Q: The target is an EAL domain protein from Shewanella: MIALNTAEIDIHHDICESWQEMVNLVSEISRIPATLVMRTYPREIEVFIASNTPNNPYKAKDRERLGIGLYCEAVITGKKELIVNDATQDPNWDTNPDLKLGLIAYLGLPICWPNGDIFGTICMLDSQPTQFDNPTKQLLTRFKLNIEADLNHAYQQALLAEKSDHLSENLQSGNHNSETVRPITHRRSV

The starting minibinder is: MSRTDRLLLRAIKHTYRHMMQQIRAAKDKVTKEELKQDLRDVMAEYAVVFKEYMKVYAAADAAEAQ

This is the structural model for those sequences.
Amino acid sequence: MIALNTAEIDIHHDICESWQEMVNLVSEISRIPATLVMRTYPREIEVFIASNTPNNPYKAKDRERLGIGLYCEAVITGKKELIVNDATQDPNWDTNPDLKLGLIAYLGLPICWPNGDIFGTICMLDSQPTQFDNPTKQLLTRFKLNIEADLNHAYQQALLAEKSDHLSENLQSGNHNSETVRPITHRRSV
Amino acid sequence: MSRTDRLLLRAIKHTYRHMMQQIRAAKDKVTKEELKQDLRDVMAEYAVVFKEYMKVYAAADAAEAQ
């Protein structure tokens, strides 16, 4: 079985632009100031996409160390939704580092690769206590699924490229067991 | 057209265009058909979200209209 390192799969620029428009629309539709796509790495988490809306203090490409108690760490570790309506009233979250930015409300969903690896999160944050209504949760869930569909496509392309490289290496190494004259049709995706 | 309608239509159009690019770029017939099915599923999910937003925001959108 070919194993992929999902942390090394690059997300193409045109896909990143698509995700940028999605997070902007979520913030505009919901009237919540910050919508983010976070990408996790072994020791860090990155603001991969940040909504271009007023009053969003997060900047794309900012990185933070894991292990300091961020909202998104709980989503990554638990691989499930986290809702915090008001962190200042919640003993689990009233010392959370995001409070220094004034962000007291959080809704986050995990984003997974098709093999189950965590990619990161899609999340919304507000400086006001927030009851995240059902259509807002549904919209964020829809965008999580859209992103996971894009990750599935990227994963399959990386898998096909790895298979093609593996086959080329075997042919160059003089693998005599593969000298069947029939053409081999490779599955390709673009 | 309400504010919510305009924004949701932008979300739908954006997703449709992006997925159609992927469909057109796919060279394998099986992959292309899978992407077409994914597109249909995504559009159906947007229809559900659209309907729910219209229920919740009808009054707010009406107040914002002229």

A: All structures and binding effects here are computed predictions, not measurements.

Q: What does changing binder Ala26 to Phe do?

A: It is predicted to impair binding, so the starting design remains the reference. Ala26 sits in a loop without steady target contact. With Phe, the binder cannot be placed reliably, leaving the cause unclear.

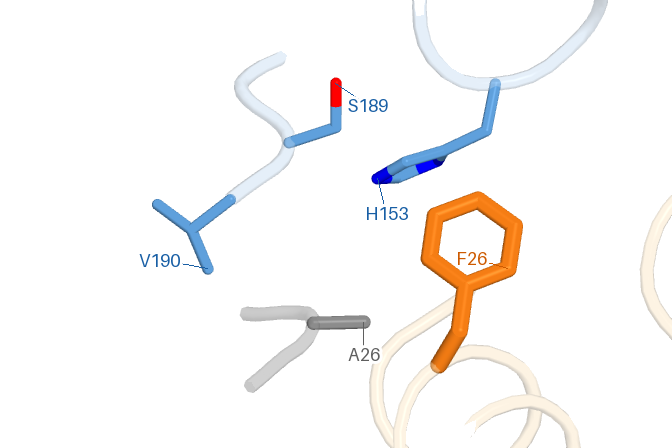
Binder Ala26 (gray) to Phe (orange), overlaid on the earlier pose, with target His153, Ser189 and Val190 in blue. Dashes in these pictures mark polar contacts in a single prediction; the text goes by what most predictions agree on, which may be fewer bonds.

Q: What about Arg10 to Tyr together with Val56 to Tyr?

A: The pair is computed to be strongly unfavorable and is dropped. Arg10, in helix 1, touches target Leu25 and forms a salt bridge with Glu28; Val56, in helix 2, rests on target Pro135. Lost charge or added bulk could be responsible, but the new pose is uncertain.

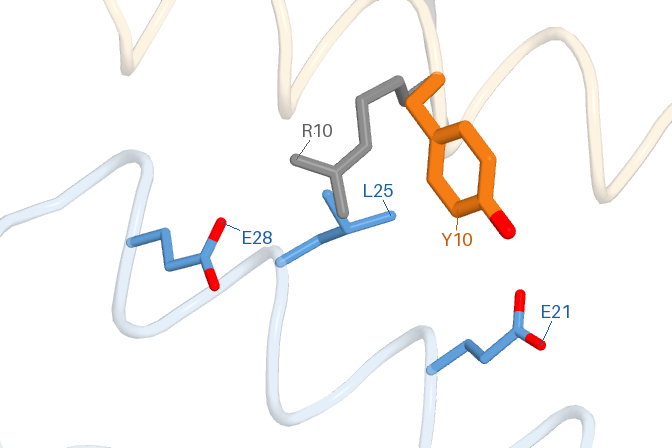
Binder Arg10 to Tyr, overlaid on the earlier pose, with target Glu21, Leu25 and Glu28.

Q: And Val49 to Phe?

A: Predicted binding is essentially unchanged, so Val stays. Either side chain lies against target Gln138 from helix 2. The ring finds no new partner, and binder Val56 loses contact with target Pro135.

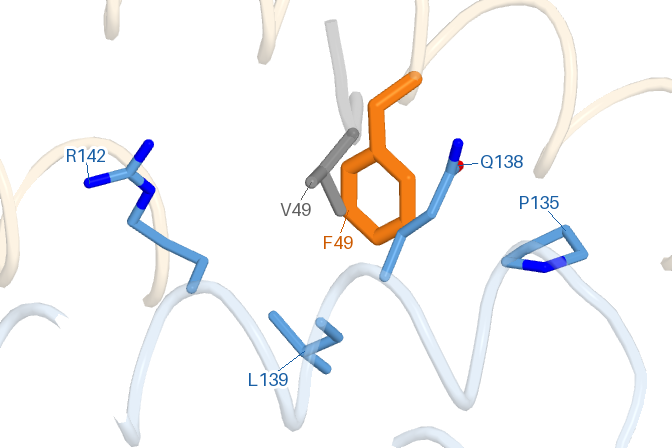
Binder Val49 to Phe, with target Pro135, Gln138, Leu139 and Arg142.

Q: How does His14 to Arg fare?

A: It is predicted to destabilize the complex greatly, and His is retained. His14, in helix 1, nestles against target Ser18, Glu21 and Met22, hydrogen bonding to Glu21. Arg yields no dependable pose; it may be too long for this spot despite the nearby acid.

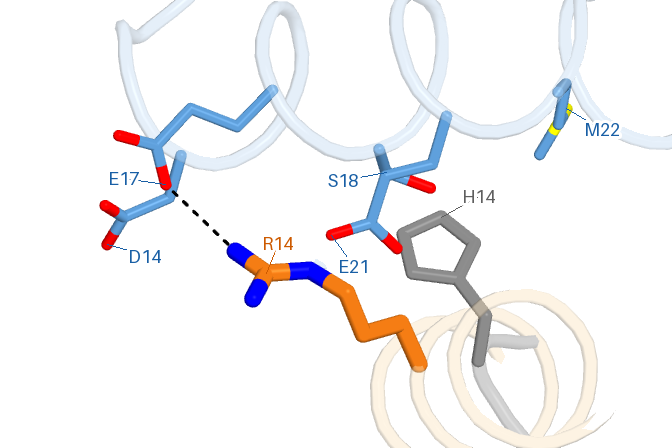
Binder His14 to Arg, with target Ser18, Glu21 and Met22.

Q: What happens with Ala60 to Arg?

A: This mutation is predicted to improve binding, and the design becomes the reference. Ala60, in helix 2, has no steady contact, whereas Arg hydrogen bonds to the backbone of target Ile29 and lies against Arg31. That reach apparently outweighs the adjacent positive charges and the loss of bonds from binder Arg3 and Arg10 to target Glu28.

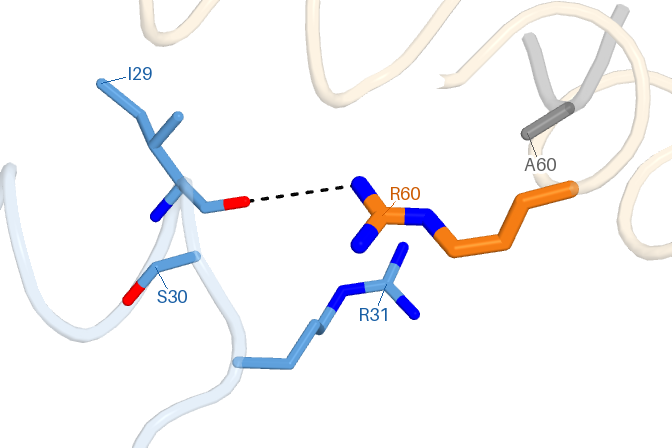
Binder Ala60 to Arg, with target Ile29, Ser30 and Arg31.

Q: And Glu45 to Thr with Arg60 to Tyr?

A: Together they are predicted to impair binding severely, so neither is kept. They remove the salt bridge from binder Glu45 to target Arg142 and replace the arginine that reaches target Ile29. No reliable pose emerges, and their effects cannot be separated.

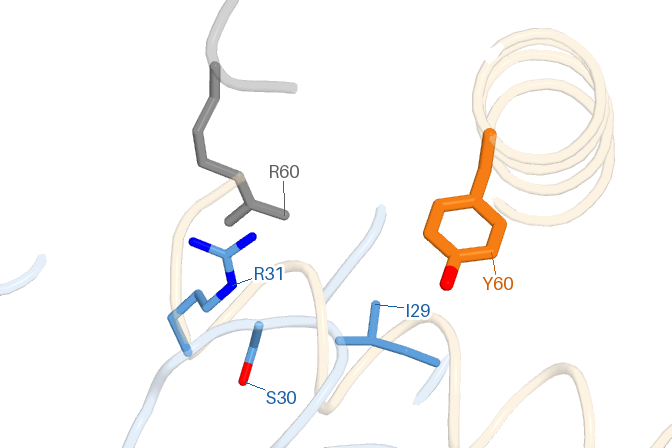
Binder Arg60 to Tyr, overlaid on the earlier pose, with target Ile29, Ser30 and Arg31.

Q: What does Leu8 to Phe do?

A: It is computed to be favorable and joins the reference. Leu8, in helix 1, touches target Ile29, while Phe also reaches Leu139. The larger ring probably covers this hydrophobic patch more fully.

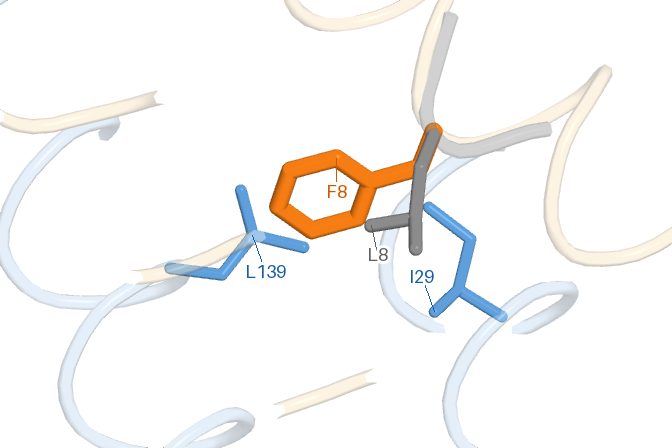
Binder Leu8 to Phe, with target Ile29 and Leu139.

Q: How about His18 to Tyr?

A: That is predicted to destabilize the complex, so His stays. From helix 1, both residues touch and hydrogen bond to target Asp150. Elsewhere, binder Val56 leaves target Asp133 and binder Asp61 loses its salt bridge to target Arg31, suggesting that the larger ring disturbs the overall fit.

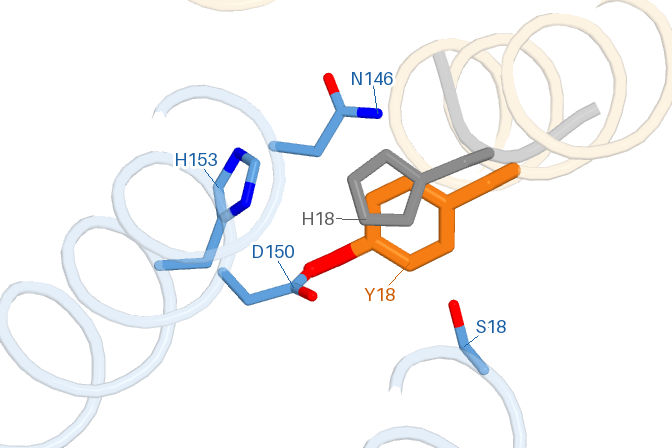
Binder His18 to Tyr, with target Asn146, Asp150 and His153.

Q: What of His14 to Asn plus His18 to Arg?

A: The combination is computed to be highly unfavorable and is set aside. In the reference, binder His14 hydrogen bonds to target Ser18, and binder His18 to target Asp150. The replacements are also polar, but their lengths may not suit those partners. With the pose unresolved, neither can be singled out.

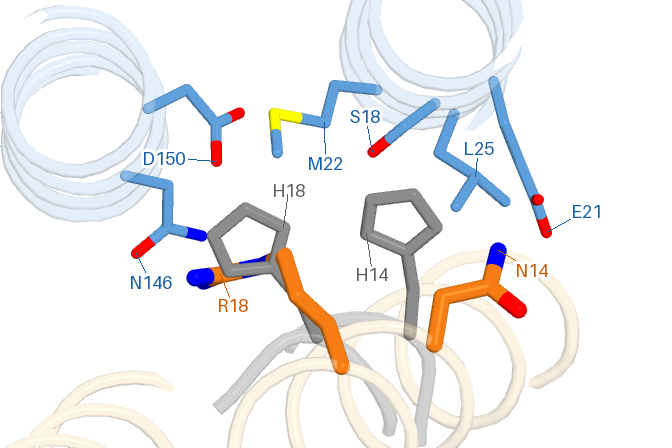
Binder His14 to Asn and His18 to Arg, overlaid on the earlier pose, with target Ser18, Glu21, Asn146 and Asp150.

Q: And Tyr53 to Phe?

A: Computed binding is about the same, and the reference stands. This helix 2 ring still meets target Ile29 and Pro135, but no longer hydrogen bonds to the Ile29 backbone. Binder Glu45 also loses its salt bridge, and Val56 its contact with target Asp133. The hydroxyl appears dispensable.

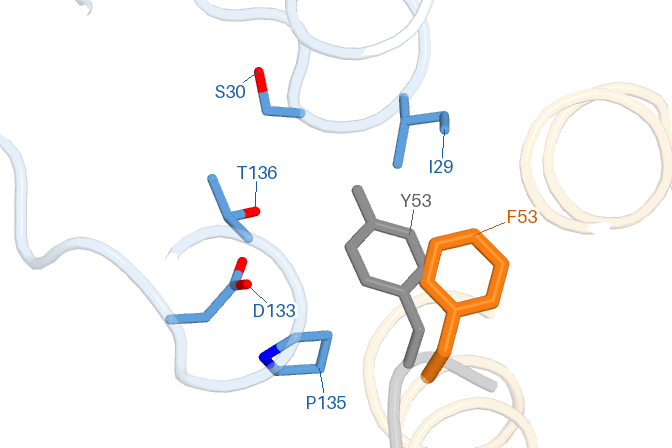
Binder Tyr53 to Phe, with target Ile29, Pro135 and Thr136.

Q: What comes of Tyr46 to Leu?

A: Leu is predicted to stabilize the complex and is carried forward. Both residues lean on target Arg142 from helix 2. Leu may fit better along that arginine's nonpolar stem, but the contacts do not explain the gain.

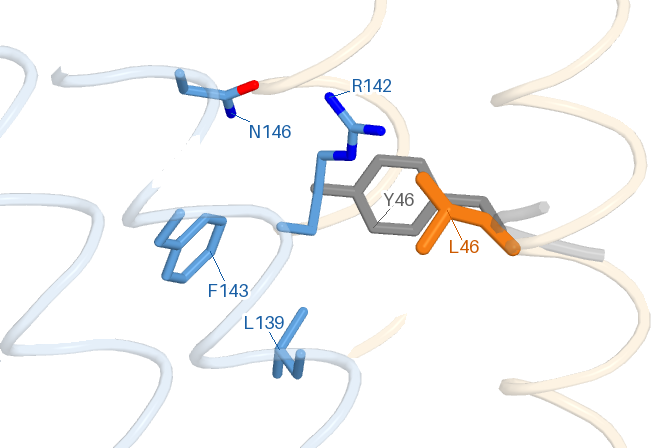
Binder Tyr46 to Leu, with target Leu139, Arg142 and Phe143.

Q: What about Thr4 to Gln with Gln22 to Tyr?

A: The pair is predicted to improve binding, giving a new reference. The old residues, near opposite ends of helix 1, only graze the target. Binder Gln4 now hydrogen bonds to the backbone of target Ile29, while binder Tyr22 bonds to target Asp150 and rests on His153. Elsewhere, binder Phe50 gains contacts and Thr15 loses some. Longer reach plausibly helps, though neither mutation can be credited alone.

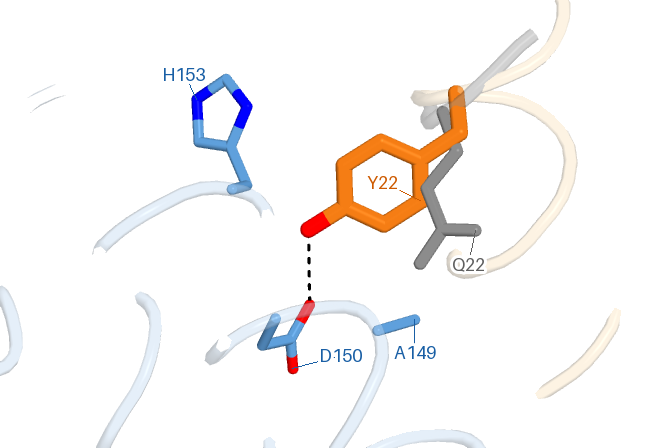
Binder Gln22 to Tyr, with target Ala149, Asp150 and His153.

Q: How does Glu52 to Thr turn out?

A: It is predicted to destabilize the complex sharply and is discarded. Glu52, in helix 2, lies on target Pro135, whereas Thr meets Gln138 and Leu139 in a shifted pose. Some contacts form, but binder Gln4 loses its bond to target Ile29, and binder Val42 leaves target Arg142. Glu52 may help hold the binder in register.

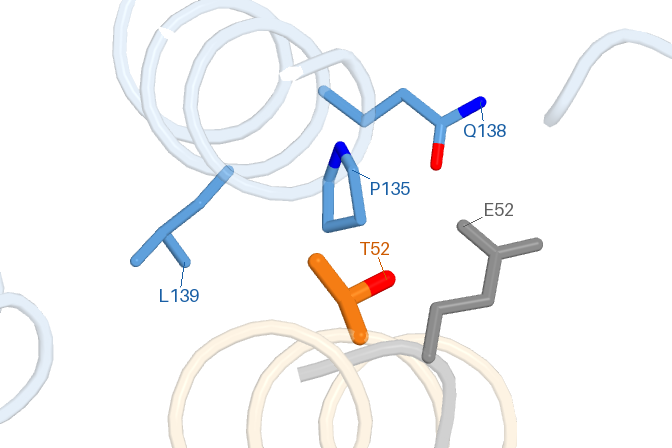
Binder Glu52 to Thr, with the old binder overlaid on the new pose beside target Pro135, Gln138 and Leu139.

Q: And Tyr53 to His?

A: This is computed to be favorable, so His enters the reference. Tyr53 here touches target Ile29, Pro135, Thr136 and Leu139 and hydrogen bonds to Thr136; His keeps only Pro135. Binder Gln4 gains target Glu28 and Arg31, and binder Phe8 regains target Leu139, although binder Arg10 and Phe50 lose contacts. Since Phe at 53 makes little difference in an earlier design, the smaller, polar ring may let the helices settle better.

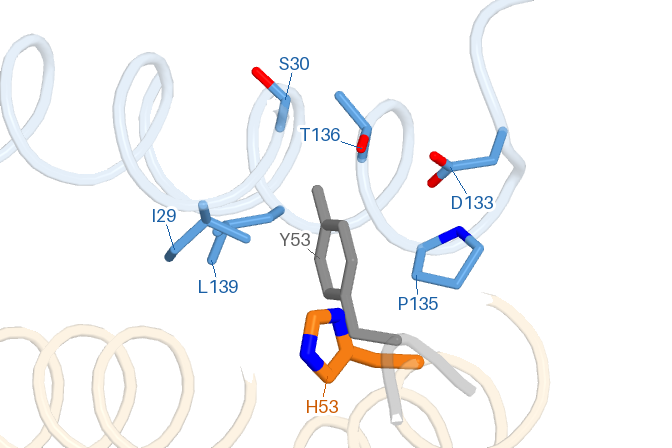
Binder Tyr53 to His, with target Ile29, Pro135, Thr136 and Leu139.

Q: What does Val42 to Trp do?

A: It is predicted to impair binding greatly, so Val remains. Val42, in helix 2, sits against target Arg142, which Trp merely brushes. Binder Gln4 and Phe8 lose contacts too, suggesting that the bulky ring unseats distant parts of the interface.

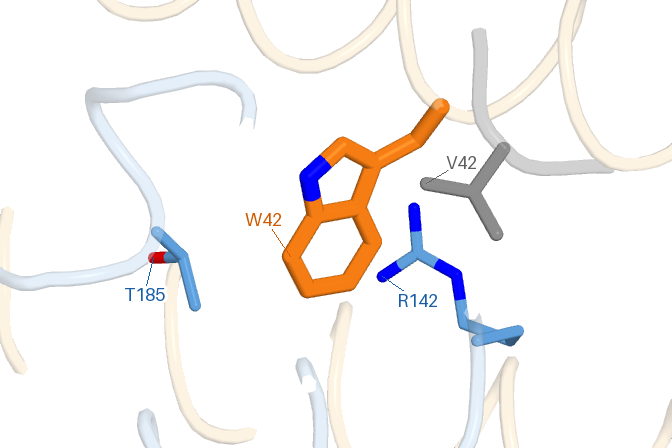
Binder Val42 to Trp, with target Arg142 and Thr185.

Q: And His18 to Gln with Met54 to Arg?

A: The pair is computed to be roughly neutral and is not adopted. Gln preserves the histidine's hydrogen bonds to target Asp150 and the Asn146 backbone, probably because their reach is similar. Binder position 54, in helix 2, has no steady target contact either way.

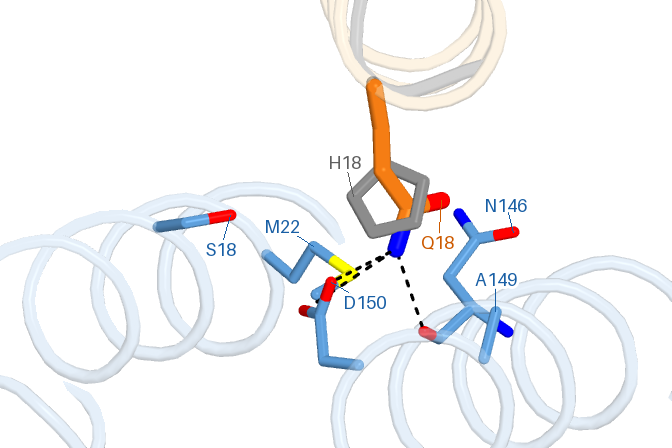
Binder His18 to Gln, with target Asn146, Ala149 and Asp150.

Q: Which design ranks best overall?

A: The one combining Thr4 to Gln, Leu8 to Phe, Gln22 to Tyr, Tyr46 to Leu, Tyr53 to His and Ala60 to Arg. It is predicted to bind far better than the start, with a confidently modelled interface.

Its sequence is: MSRQDRLFLRAIKHTYRHMMQYIRAAKDKVTKEELKQDLRDVMAELAVVFKEHMKVYAARDAAEAQ

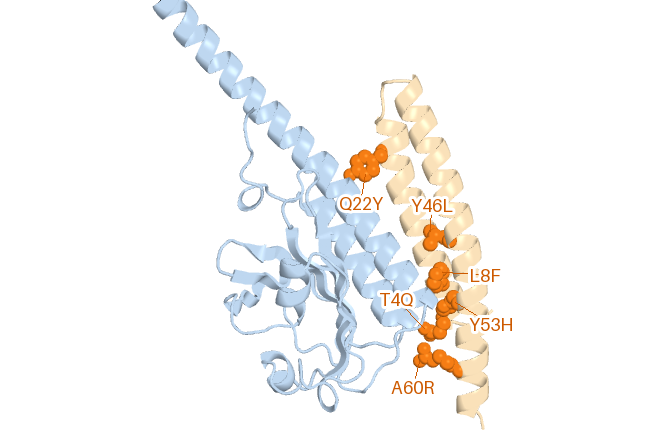
The final complex, with the target pale blue, the binder pale orange and the mutated side chains as orange spheres.

Q: What does this target want from a binder?

A: On helix 1, the predictions favor hydrophobic Leu7, Phe8 and Ala11 over the patch formed by target Ile29 and Leu139. Hydrogen bonds flank them: binder Gln4 to the target backbone at Glu28 and Ile29, binder His14 to target Ser18 and Glu21, and binder His18 (or perhaps Gln) and Tyr22 to target Asp150.

On helix 2, they favor aliphatic Val42 and Leu46 and acidic Glu45 against target Arg142, with binder Glu52 and His53 at target Pro135. Binder Arg60 pairs with target Asp133 in the best design, while binder Asp61 and Glu64 balance target Arg31.

They disfavor large aromatic replacements at binder positions 18, 26 and 42, Arg at 14, Thr at 52, and the paired mutations that remove Arg10, or Glu45 and Arg60. Extra size seems to pay where it reaches a new partner.